# Changing a nanobody's interface with elongation factor P

The nanobody covered a surface of elongation factor P made of strands and neighbouring loops, where hydrophobic side chains lay among polar and positively charged ones.

Target sequence: MTRVFGTLCLAALAAAAPALADPGGRIDTLDRGEYTCERPGDATTSRGVPAPDQNFKVVNASAYVSNGKRGKYLRLGDQVTMTSGPLKPNRYEMKNGRYLRQLGPDGQPNGLRCVRER

Starting nanobody: QLQLVESGGGLVQPGGSLRLSCAASGFTFSSYVMAWVRQPHGKGLEYIATINEEGDYTYYSDSVKGRFTISRDNAKNTLYLQMNSLKPEDTAMYYCARLSFSGDRIFQYKGQGTQVTVSS

A model of the two together, with the target as the first chain:
């Protein structure tokens, strides 16, 4: 009766460990699509307050359009900065692949949130 | 011909400082986002600092934030990394990287690197 169990365990160690994971943050992109922004609703409504002047469309790895004007963005980990164009110098924290919350000058969320619908 | 040449590495004791430079040629330096990336021996690449084209937005990994400062001089086509309060875990090959964005993809061009060794 052959004992081959030890050999299989060694193969699992070759998982080229995602020691490639960068704990600091990576240069990355936003998914293309329309990001619709709003502020929290008041006590009399369950809906957010639209902020259409803050809406933007991501068109590729480095560019967005807002109200017909083009700008550049840079994503570094979960942080997104509008580095040129009409929304400069807006900063956002990405909560998931579709949901951004805007950061104020102090680096804290300021209540504005944007959601990619497509 | 596109070139990125890093310099300023060396052997330093813990708590010491080094200033890395990256001389760029063969492209319009001011048009590109630049980064410093390091690779400890036998490990993967780690992005540690990034600076936009104009130099007015910077990002640092948590491992170096507060100790390292990225800067650029677009008139001299040079990228810099000031490294203070160095630790043994900062020992790595340090690379200057140019980032290009095309379509939905990011492309990286990396120089030859400069070795930083922090040991007592």
């Amino acid at each position: 009766m052959t004992r081959v169990f030890g050999t299989l365990c060694l193969a699992a160690l070759a998982a080229a460990a995602p020691a490639l994971a960068d704990p600091g943050g990576r240069i990355d992109t936003l998914d293309r699509g329309e990001y619709t922004c709003e502020r929290p609703g008041d006590a009399t409504t369950s809906r957010g307050v639209p902020a259409p002047d803050q809406n933007f469309k991501v068109v590729n790895a480095s560019a967005y359009v807002s109200n017909g004007k083009r700008g550049k963005y840079l994503r570094l980990g979960d942080q997104v900065t509008m580095t040129s164009g009409p929304l400069k110098p807006n900063r956002y924290e990405m909560k998931n692949g579709r949901y951004l919350r805007q950061l104020g000058p102090d680096g804290q969320p300021n209540g504005l949130r944007c959601v990619r619908e497509r | 011909q596109l070139q990125l040449v890093e310099s300023g590495g060396g052997l330093v004791q813990p708590g010491g400082s080094l200033r890395l430079s990256c001389a760029a040629s063969g492209f319009t330096f001011s048009s590109y986002v630049m980064a410093w990336v390091r690779q400890p021996h036998g490990k993967g690449l780690e992005y540690i600092a990034t600076i936009n084209e104009e130099g007015d937005y910077t990002y640092y990994s948590d491992s170096v934030k507060g100790r390292f400062t990225i800067s650029r001089d677009n008139a001299k086509n040079t990228l810099y990394l000031q490294m203070n309060s160095l630790k043994p875990e900062d020992t790595a090959m340090y690379y200057c990287a140019r980032l290009s964005f095309s379509g939905d993809r990011i492309f990286q061009y990396k120089g030859q690197g400069t070795q930083v060794t922090v040991s007592s």

All structures and binding outcomes described here were computed, and none was measured. Residues are numbered sequentially along each chain, without an antibody numbering scheme. Each round made one change to the parent, meaning the best design up to that point.

## Round 1: Y59M

Y59M greatly increased predicted affinity and was carried forward. Binder Tyr59 had rested against target Leu76, whereas methionine lay along the target's strand residues Leu74, Arg75, Leu76, Gln79 and Val80.

The pose shifted, bringing the binder's Tyr60 backbone and Lys65 into hydrogen bonds with target Gln79, while binder Asp56 lost its salt bridge to target Lys88. A slender, flexible side chain probably fitted these strands better than a rigid ring.

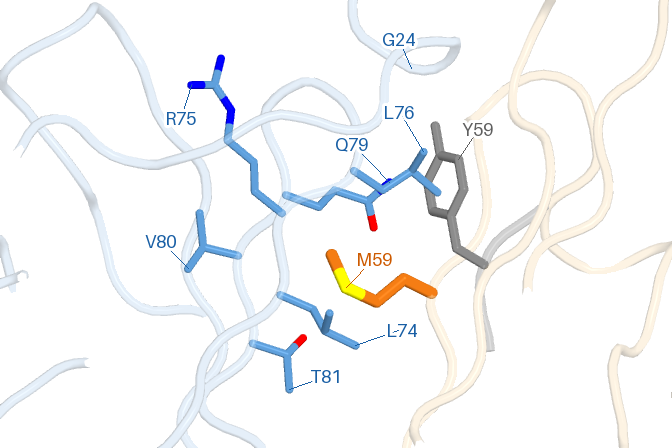
Y59M is shown with the old side chain in gray, the new one in orange and target residues, including Leu74, Leu76 and Gln79, in blue. In every panel, a dashed line is a polar contact in that particular model; some don't hold up in repeat predictions, and the text doesn't count them.

## Round 2: G103L

With G103L, predicted affinity decreased sharply. Binder Gly103 had formed a backbone-to-backbone hydrogen bond with target Ala61, and the variant could not be placed reliably. Such a close approach of the main chains may have left too little room for leucine.

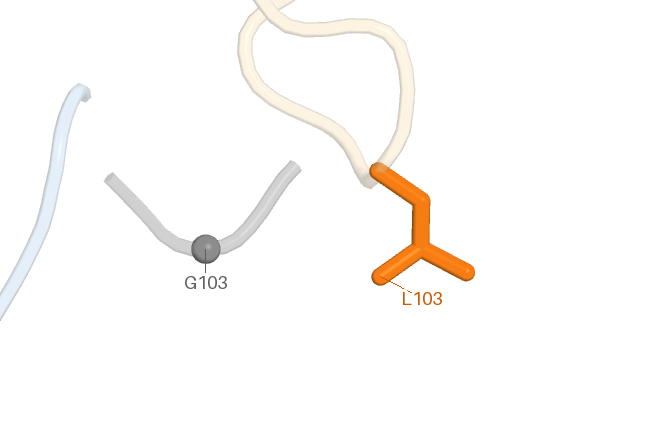
G103L is overlaid on the parent's pose, with no target residue near enough to draw.

## Round 3: D104I

D104I caused a large decrease in predicted affinity. Binder Asp104 had made a salt bridge with target Arg32, and no dependable pose emerged with isoleucine. The change likely deprived the arginine of a useful countercharge.

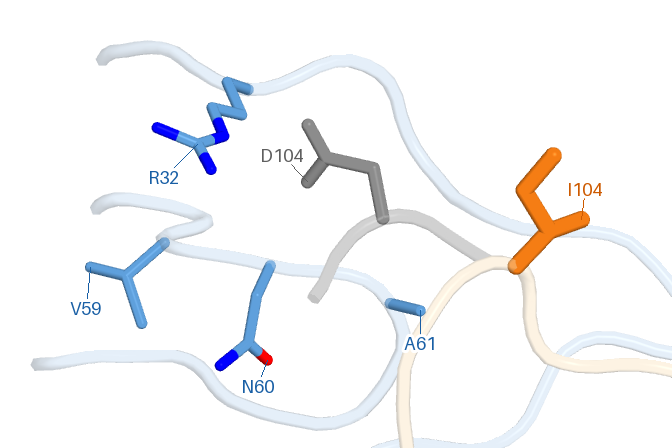
D104I is overlaid on the parent's pose beside target Arg32, Asn60 and Ala61.

## Round 4: E53W

Predicted affinity decreased steeply with E53W. Binder Glu53 had paired with the positive charge of target Lys72, while the variant's binding position was uncertain. Lost charge, added bulk or both could have been responsible.

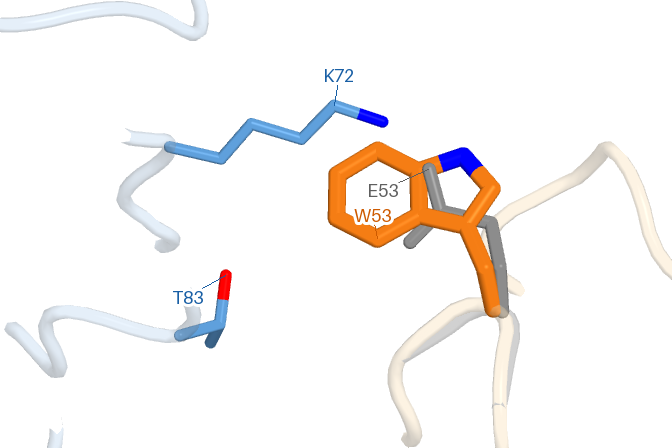
E53W is overlaid on the parent's pose near target Lys72 and Thr83.

## Round 5: M59V

M59V greatly decreased predicted affinity. Of methionine's target contacts, valine kept only Leu76 and Gln79. The pose moved, binder Tyr60 lost its hydrogen bond to target Gln79, and binder Phe101 left target Leu74. Although hydrophobic, the short, branched valine apparently lacked the necessary reach.

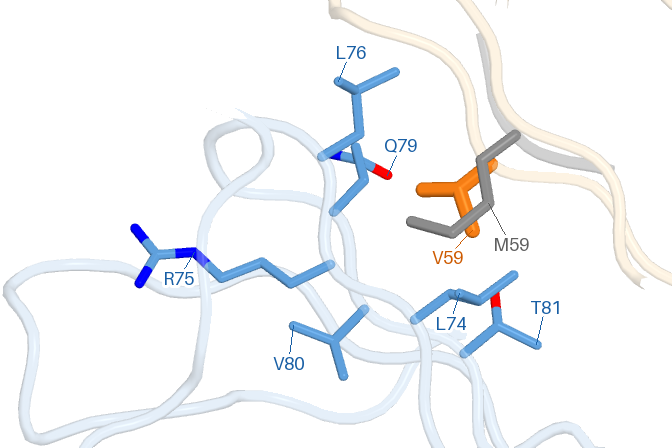
M59V appears with target Leu74, Leu76, Gln79 and Val80.

## Round 6: F101W

A large decrease in predicted affinity followed F101W. Binder Phe101 had nestled against target Ala61, Ser62 and Leu74, but tryptophan yielded no trustworthy arrangement of the complex. Its larger ring system may have exceeded the available space.

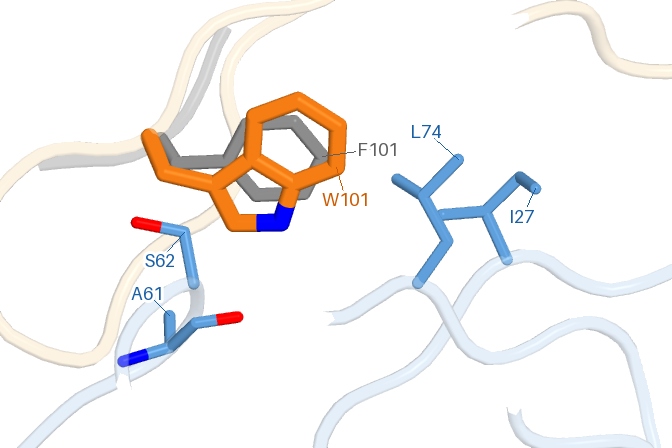
F101W is shown among target Ile27, Ala61, Ser62 and Leu74.

## Round 7: T50L

T50L increased predicted affinity and joined Y59M in the parent. Binder residue 50 touched target Ile27 and Leu76 both before and after the change. Leucine plausibly suited these hydrophobic neighbours better because it offered more nonpolar surface and had no hydroxyl group to bury.

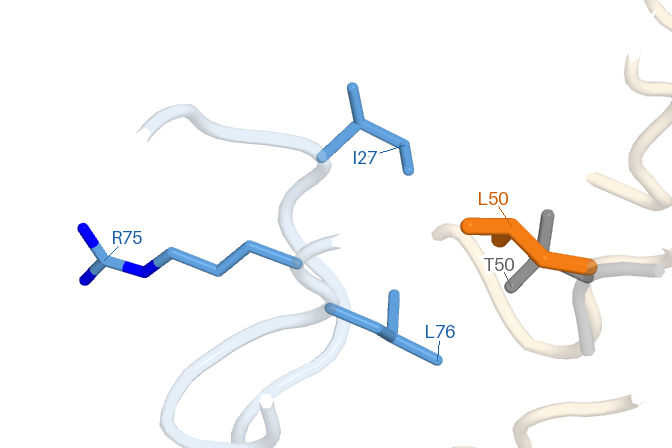
T50L appears beside target Ile27, Arg75 and Leu76.

## Round 8: M59K

Predicted affinity decreased greatly with M59K. Methionine had by now extended across the target's strands from Leu74 to Thr81, but lysine met only Leu76. The shifted pose restored the salt bridge from binder Asp56 to target Lys88, yet broke other contacts, including a backbone hydrogen bond between binder Tyr47 and target Gly25. Lysine had the length, but its charge probably suited this largely nonpolar patch poorly.

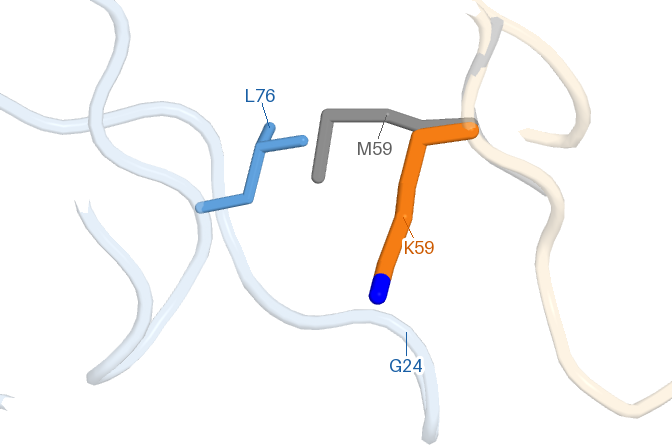
M59K is shown near target Gly24 and Leu76, with the parent overlaid on the new pose.

## Round 9: F101N

F101N sharply decreased predicted affinity. Where phenylalanine had engaged target Ala61, Ser62 and Leu74, asparagine merely grazed Ser62. The binder moved and gained some contacts elsewhere, but its Val33 and Tyr47 parted from target Leu74 and Ile27, respectively. Together with F101W, this suggested a need for a hydrophobic group of about phenylalanine's size.

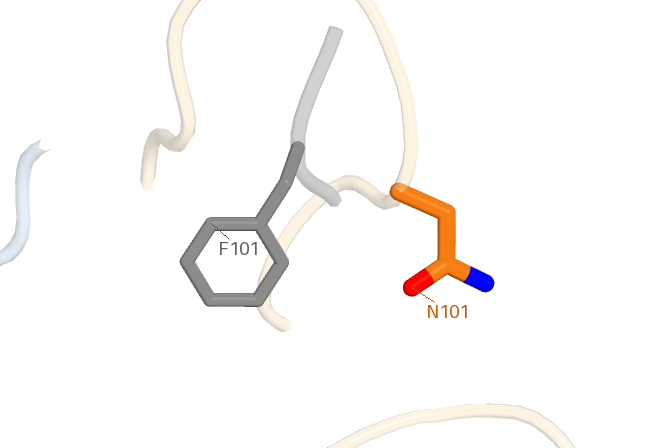
F101N is shown with the parent overlaid on the new pose and no target residue within drawing distance.

## Round 10: V33F

V33F brought a steep decrease in predicted affinity. Binder Val33 had leaned against target Leu74, and the variant had no reliable pose. Since binder Met59 and Phe101 also touched that leucine, an added ring may have overcrowded the site.

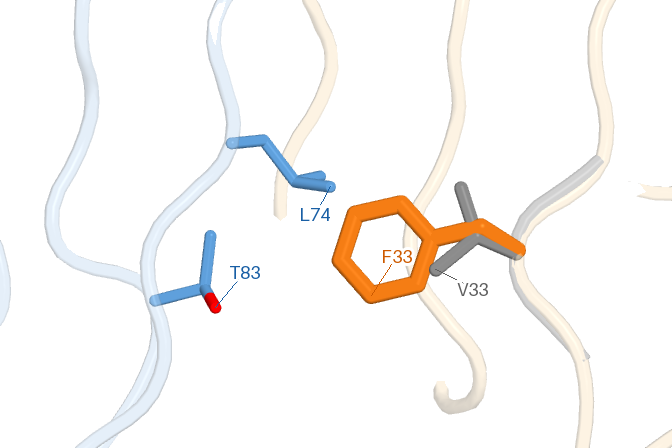
V33F is overlaid on the parent's pose beside target Leu74 and Thr83.

## Round 11: Y57V

Predicted affinity increased with Y57V, which was kept alongside Y59M and T50L. Binder Tyr57 had contacted target Thr83, Lys88 and Pro89, and valine retained Thr83 and Lys88.

Binder Asn52 now settled against target Thr83 and hydrogen-bonded to its backbone, and binder Asp56 regained its salt bridge to target Lys88. Binder Met59 lost touch with target Arg75. The smaller side chain may have helped mainly by letting its neighbours approach the target.

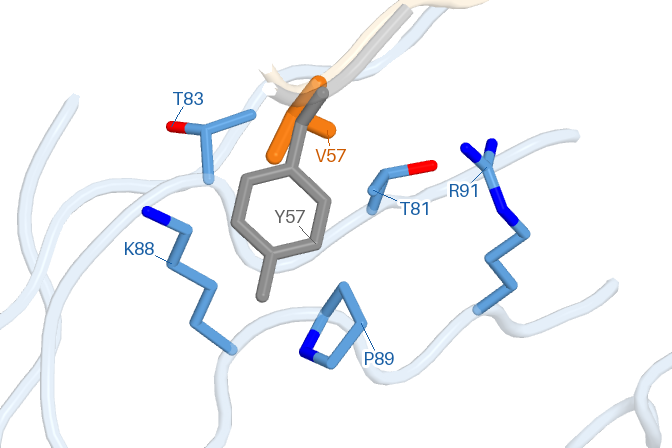
Y57V appears with target Thr83, Lys88 and Pro89.

## Round 12: I106A

I106A greatly decreased predicted affinity. Binder Ile106 had covered the target loop at Ile27, Asp28 and Thr29. In a shifted pose, alanine touched target Arg26 and Ile27 and made a backbone hydrogen bond with Gly25, while binder Tyr47 lost its own bond to that glycine. The new contacts apparently could not replace the fit of the larger side chain.

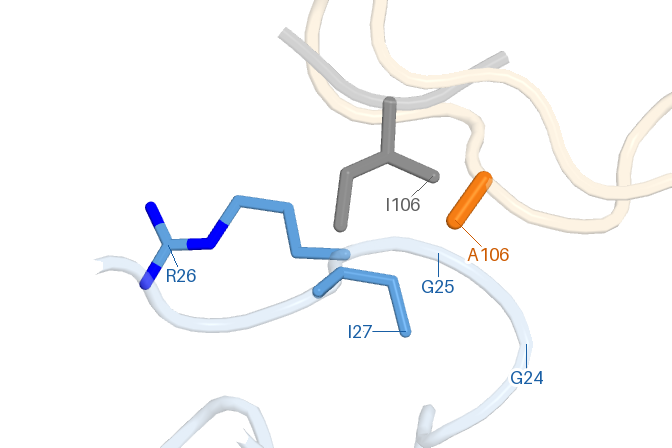
I106A is shown near target Gly25, Arg26 and Ile27, with the parent overlaid on the new pose.

## Round 13: Q108F

Q108F left predicted affinity essentially unchanged and was not kept. Neither glutamine nor phenylalanine contacted the target consistently, so the extra hydrophobic surface presumably had nothing to bind.

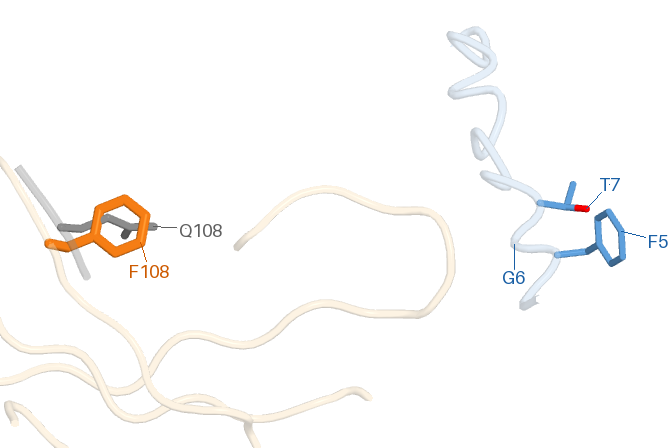
Q108F appears with target Phe5, Gly6 and Thr7.

## Round 14: T58E

With T58E, predicted affinity stayed about level, and the parent was retained. Although the pose shifted, the backbone of binder residue 58 still hydrogen-bonded to target Arg91. A main-chain contact can survive a change of side chain, which may explain the tolerance.

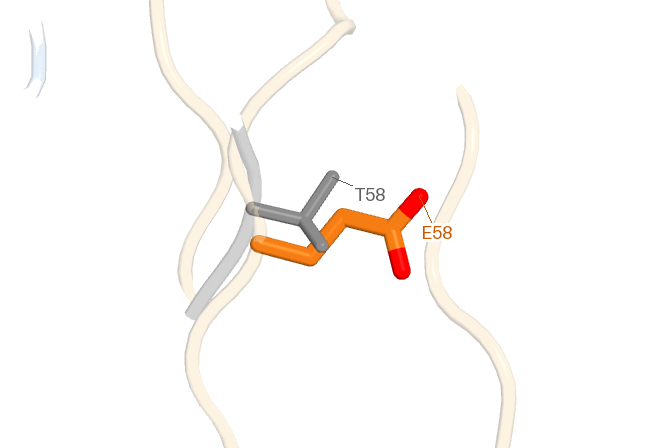
T58E is shown with no target residue close enough to include.

## Round 15: R105N

R105N produced a large decrease in predicted affinity. Binder Arg105 had only brushed target Ala61, and asparagine made no lasting contact, so direct contacts explained little. As the pose moved, however, binder Gly103 lost its hydrogen bond to target Ala61, and binder Ile106 left target Asp28 and Thr29. Asparagine may have altered the shape of the binder loop.

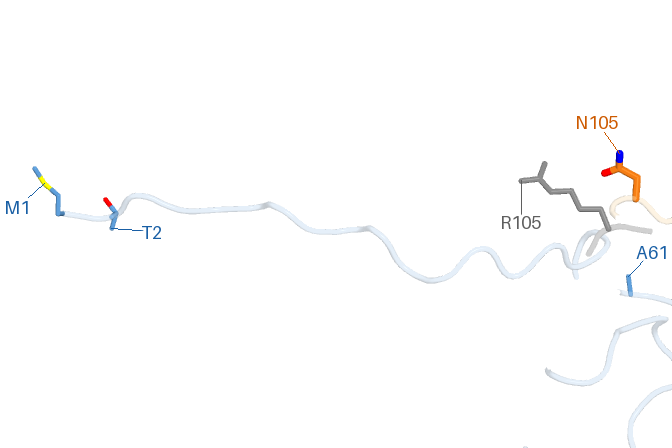
R105N appears with target Met1, Thr2 and Ala61.

## Round 16: M59Y

Restoring the original tyrosine with M59Y sharply decreased predicted affinity. The ring touched target Leu76 and Gln79 but missed Leu74, Val80 and Thr81. Binder Tyr60 and Lys65 also lost the hydrogen bonds to target Gln79 gained in round 1, suggesting that methionine helped position them.

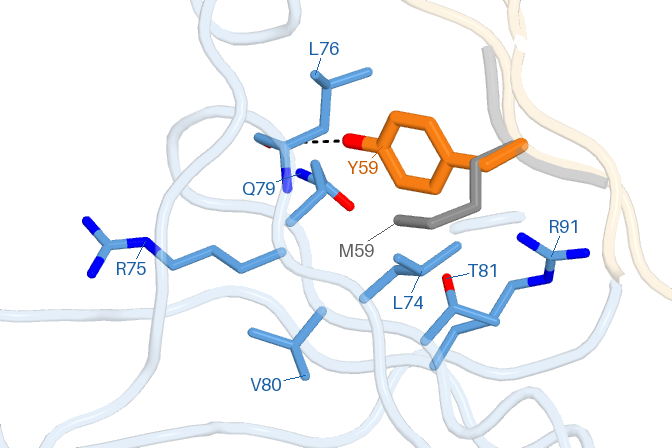
M59Y is shown beside target Leu74, Leu76, Gln79, Val80 and Thr81.

## Round 17: G103S

G103S made no appreciable difference to predicted affinity and was not adopted. Serine preserved the backbone hydrogen bond to target Ala61. The position therefore seemed to accept a small side chain, consistent with bulk having been leucine's problem.

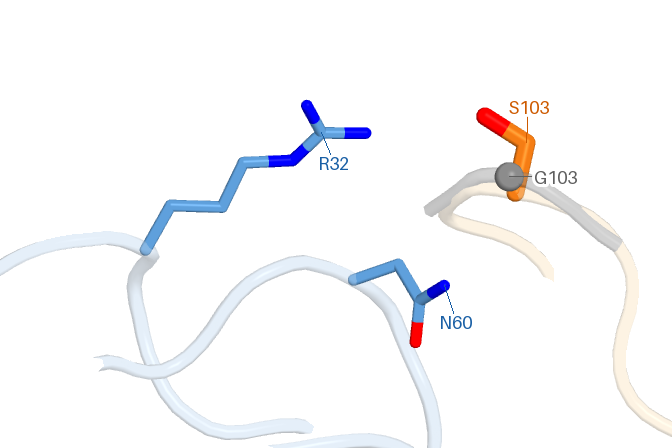
G103S appears near target Arg32 and Asn60.

## Round 18: R105G

Predicted affinity held roughly steady with R105G, leaving the parent in place. Glycine, like arginine, made only glancing contact with target Ala61. Arginine's charge and length thus appeared dispensable, and the decrease with R105N more likely reflected something particular to asparagine.

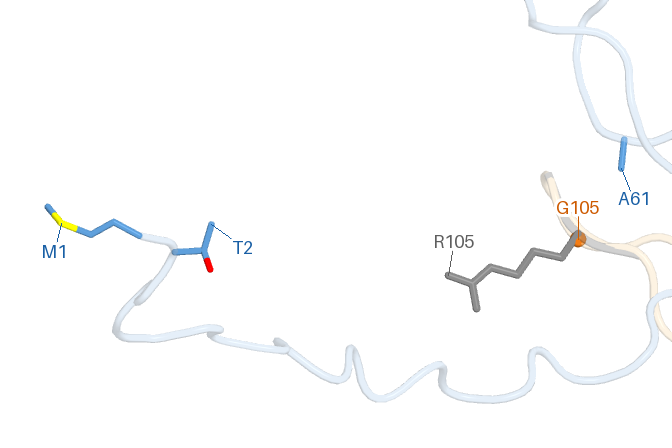
R105G is shown with target Met1, Thr2 and Ala61.

## The design with T50L, Y57V and Y59M

The best design combined T50L, Y57V and Y59M. Its predicted affinity was greatly increased over the start, and its interface was modelled with confidence.

Final nanobody: QLQLVESGGGLVQPGGSLRLSCAASGFTFSSYVMAWVRQPHGKGLEYIALINEEGDVTMYSDSVKGRFTISRDNAKNTLYLQMNSLKPEDTAMYYCARLSFSGDRIFQYKGQGTQVTVSS

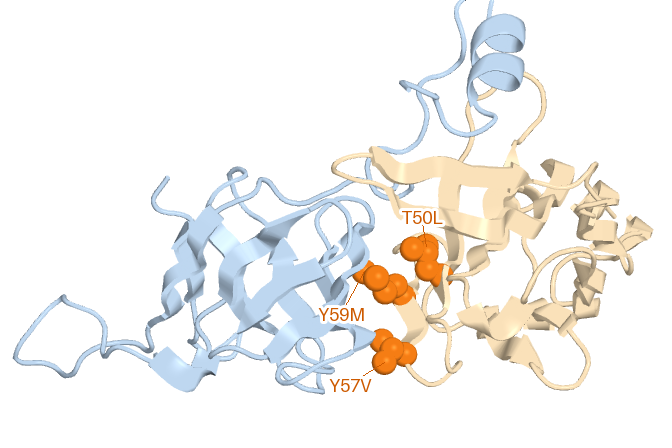
The whole final complex is shown with the target in pale blue, the binder in pale orange and the side chains that differ from the start as orange spheres.

## What this target wants from a binder

The predictions favored closely fitted hydrophobic side chains over target Ile27, Leu74 and Leu76 and their neighbours. On the binder, that meant flexible methionine at 59, leucine at 50, phenylalanine at 101, isoleucine at 106 and compact valines at 33 and 57.

Around them, the favored design paired binder Glu53, Asp56 and Asp104 with target Lys72, Lys88 and Arg32, respectively, although Asp56 was never itself changed. It also kept hydrogen bonds from binder Tyr60 and Lys65 to target Gln79, and from the backbone of a small residue at 103 to target Ala61.

The predictions disfavored extra bulk at binder positions 33, 101 and 103, smaller side chains at 101 and 106, and hydrophobic replacements for the acids at 53 and 104. They also ran against valine, lysine or tyrosine at 59 and asparagine at 105. The changes tried at 58 and 108, where the side chains had no steady target partner, offered no predicted gain.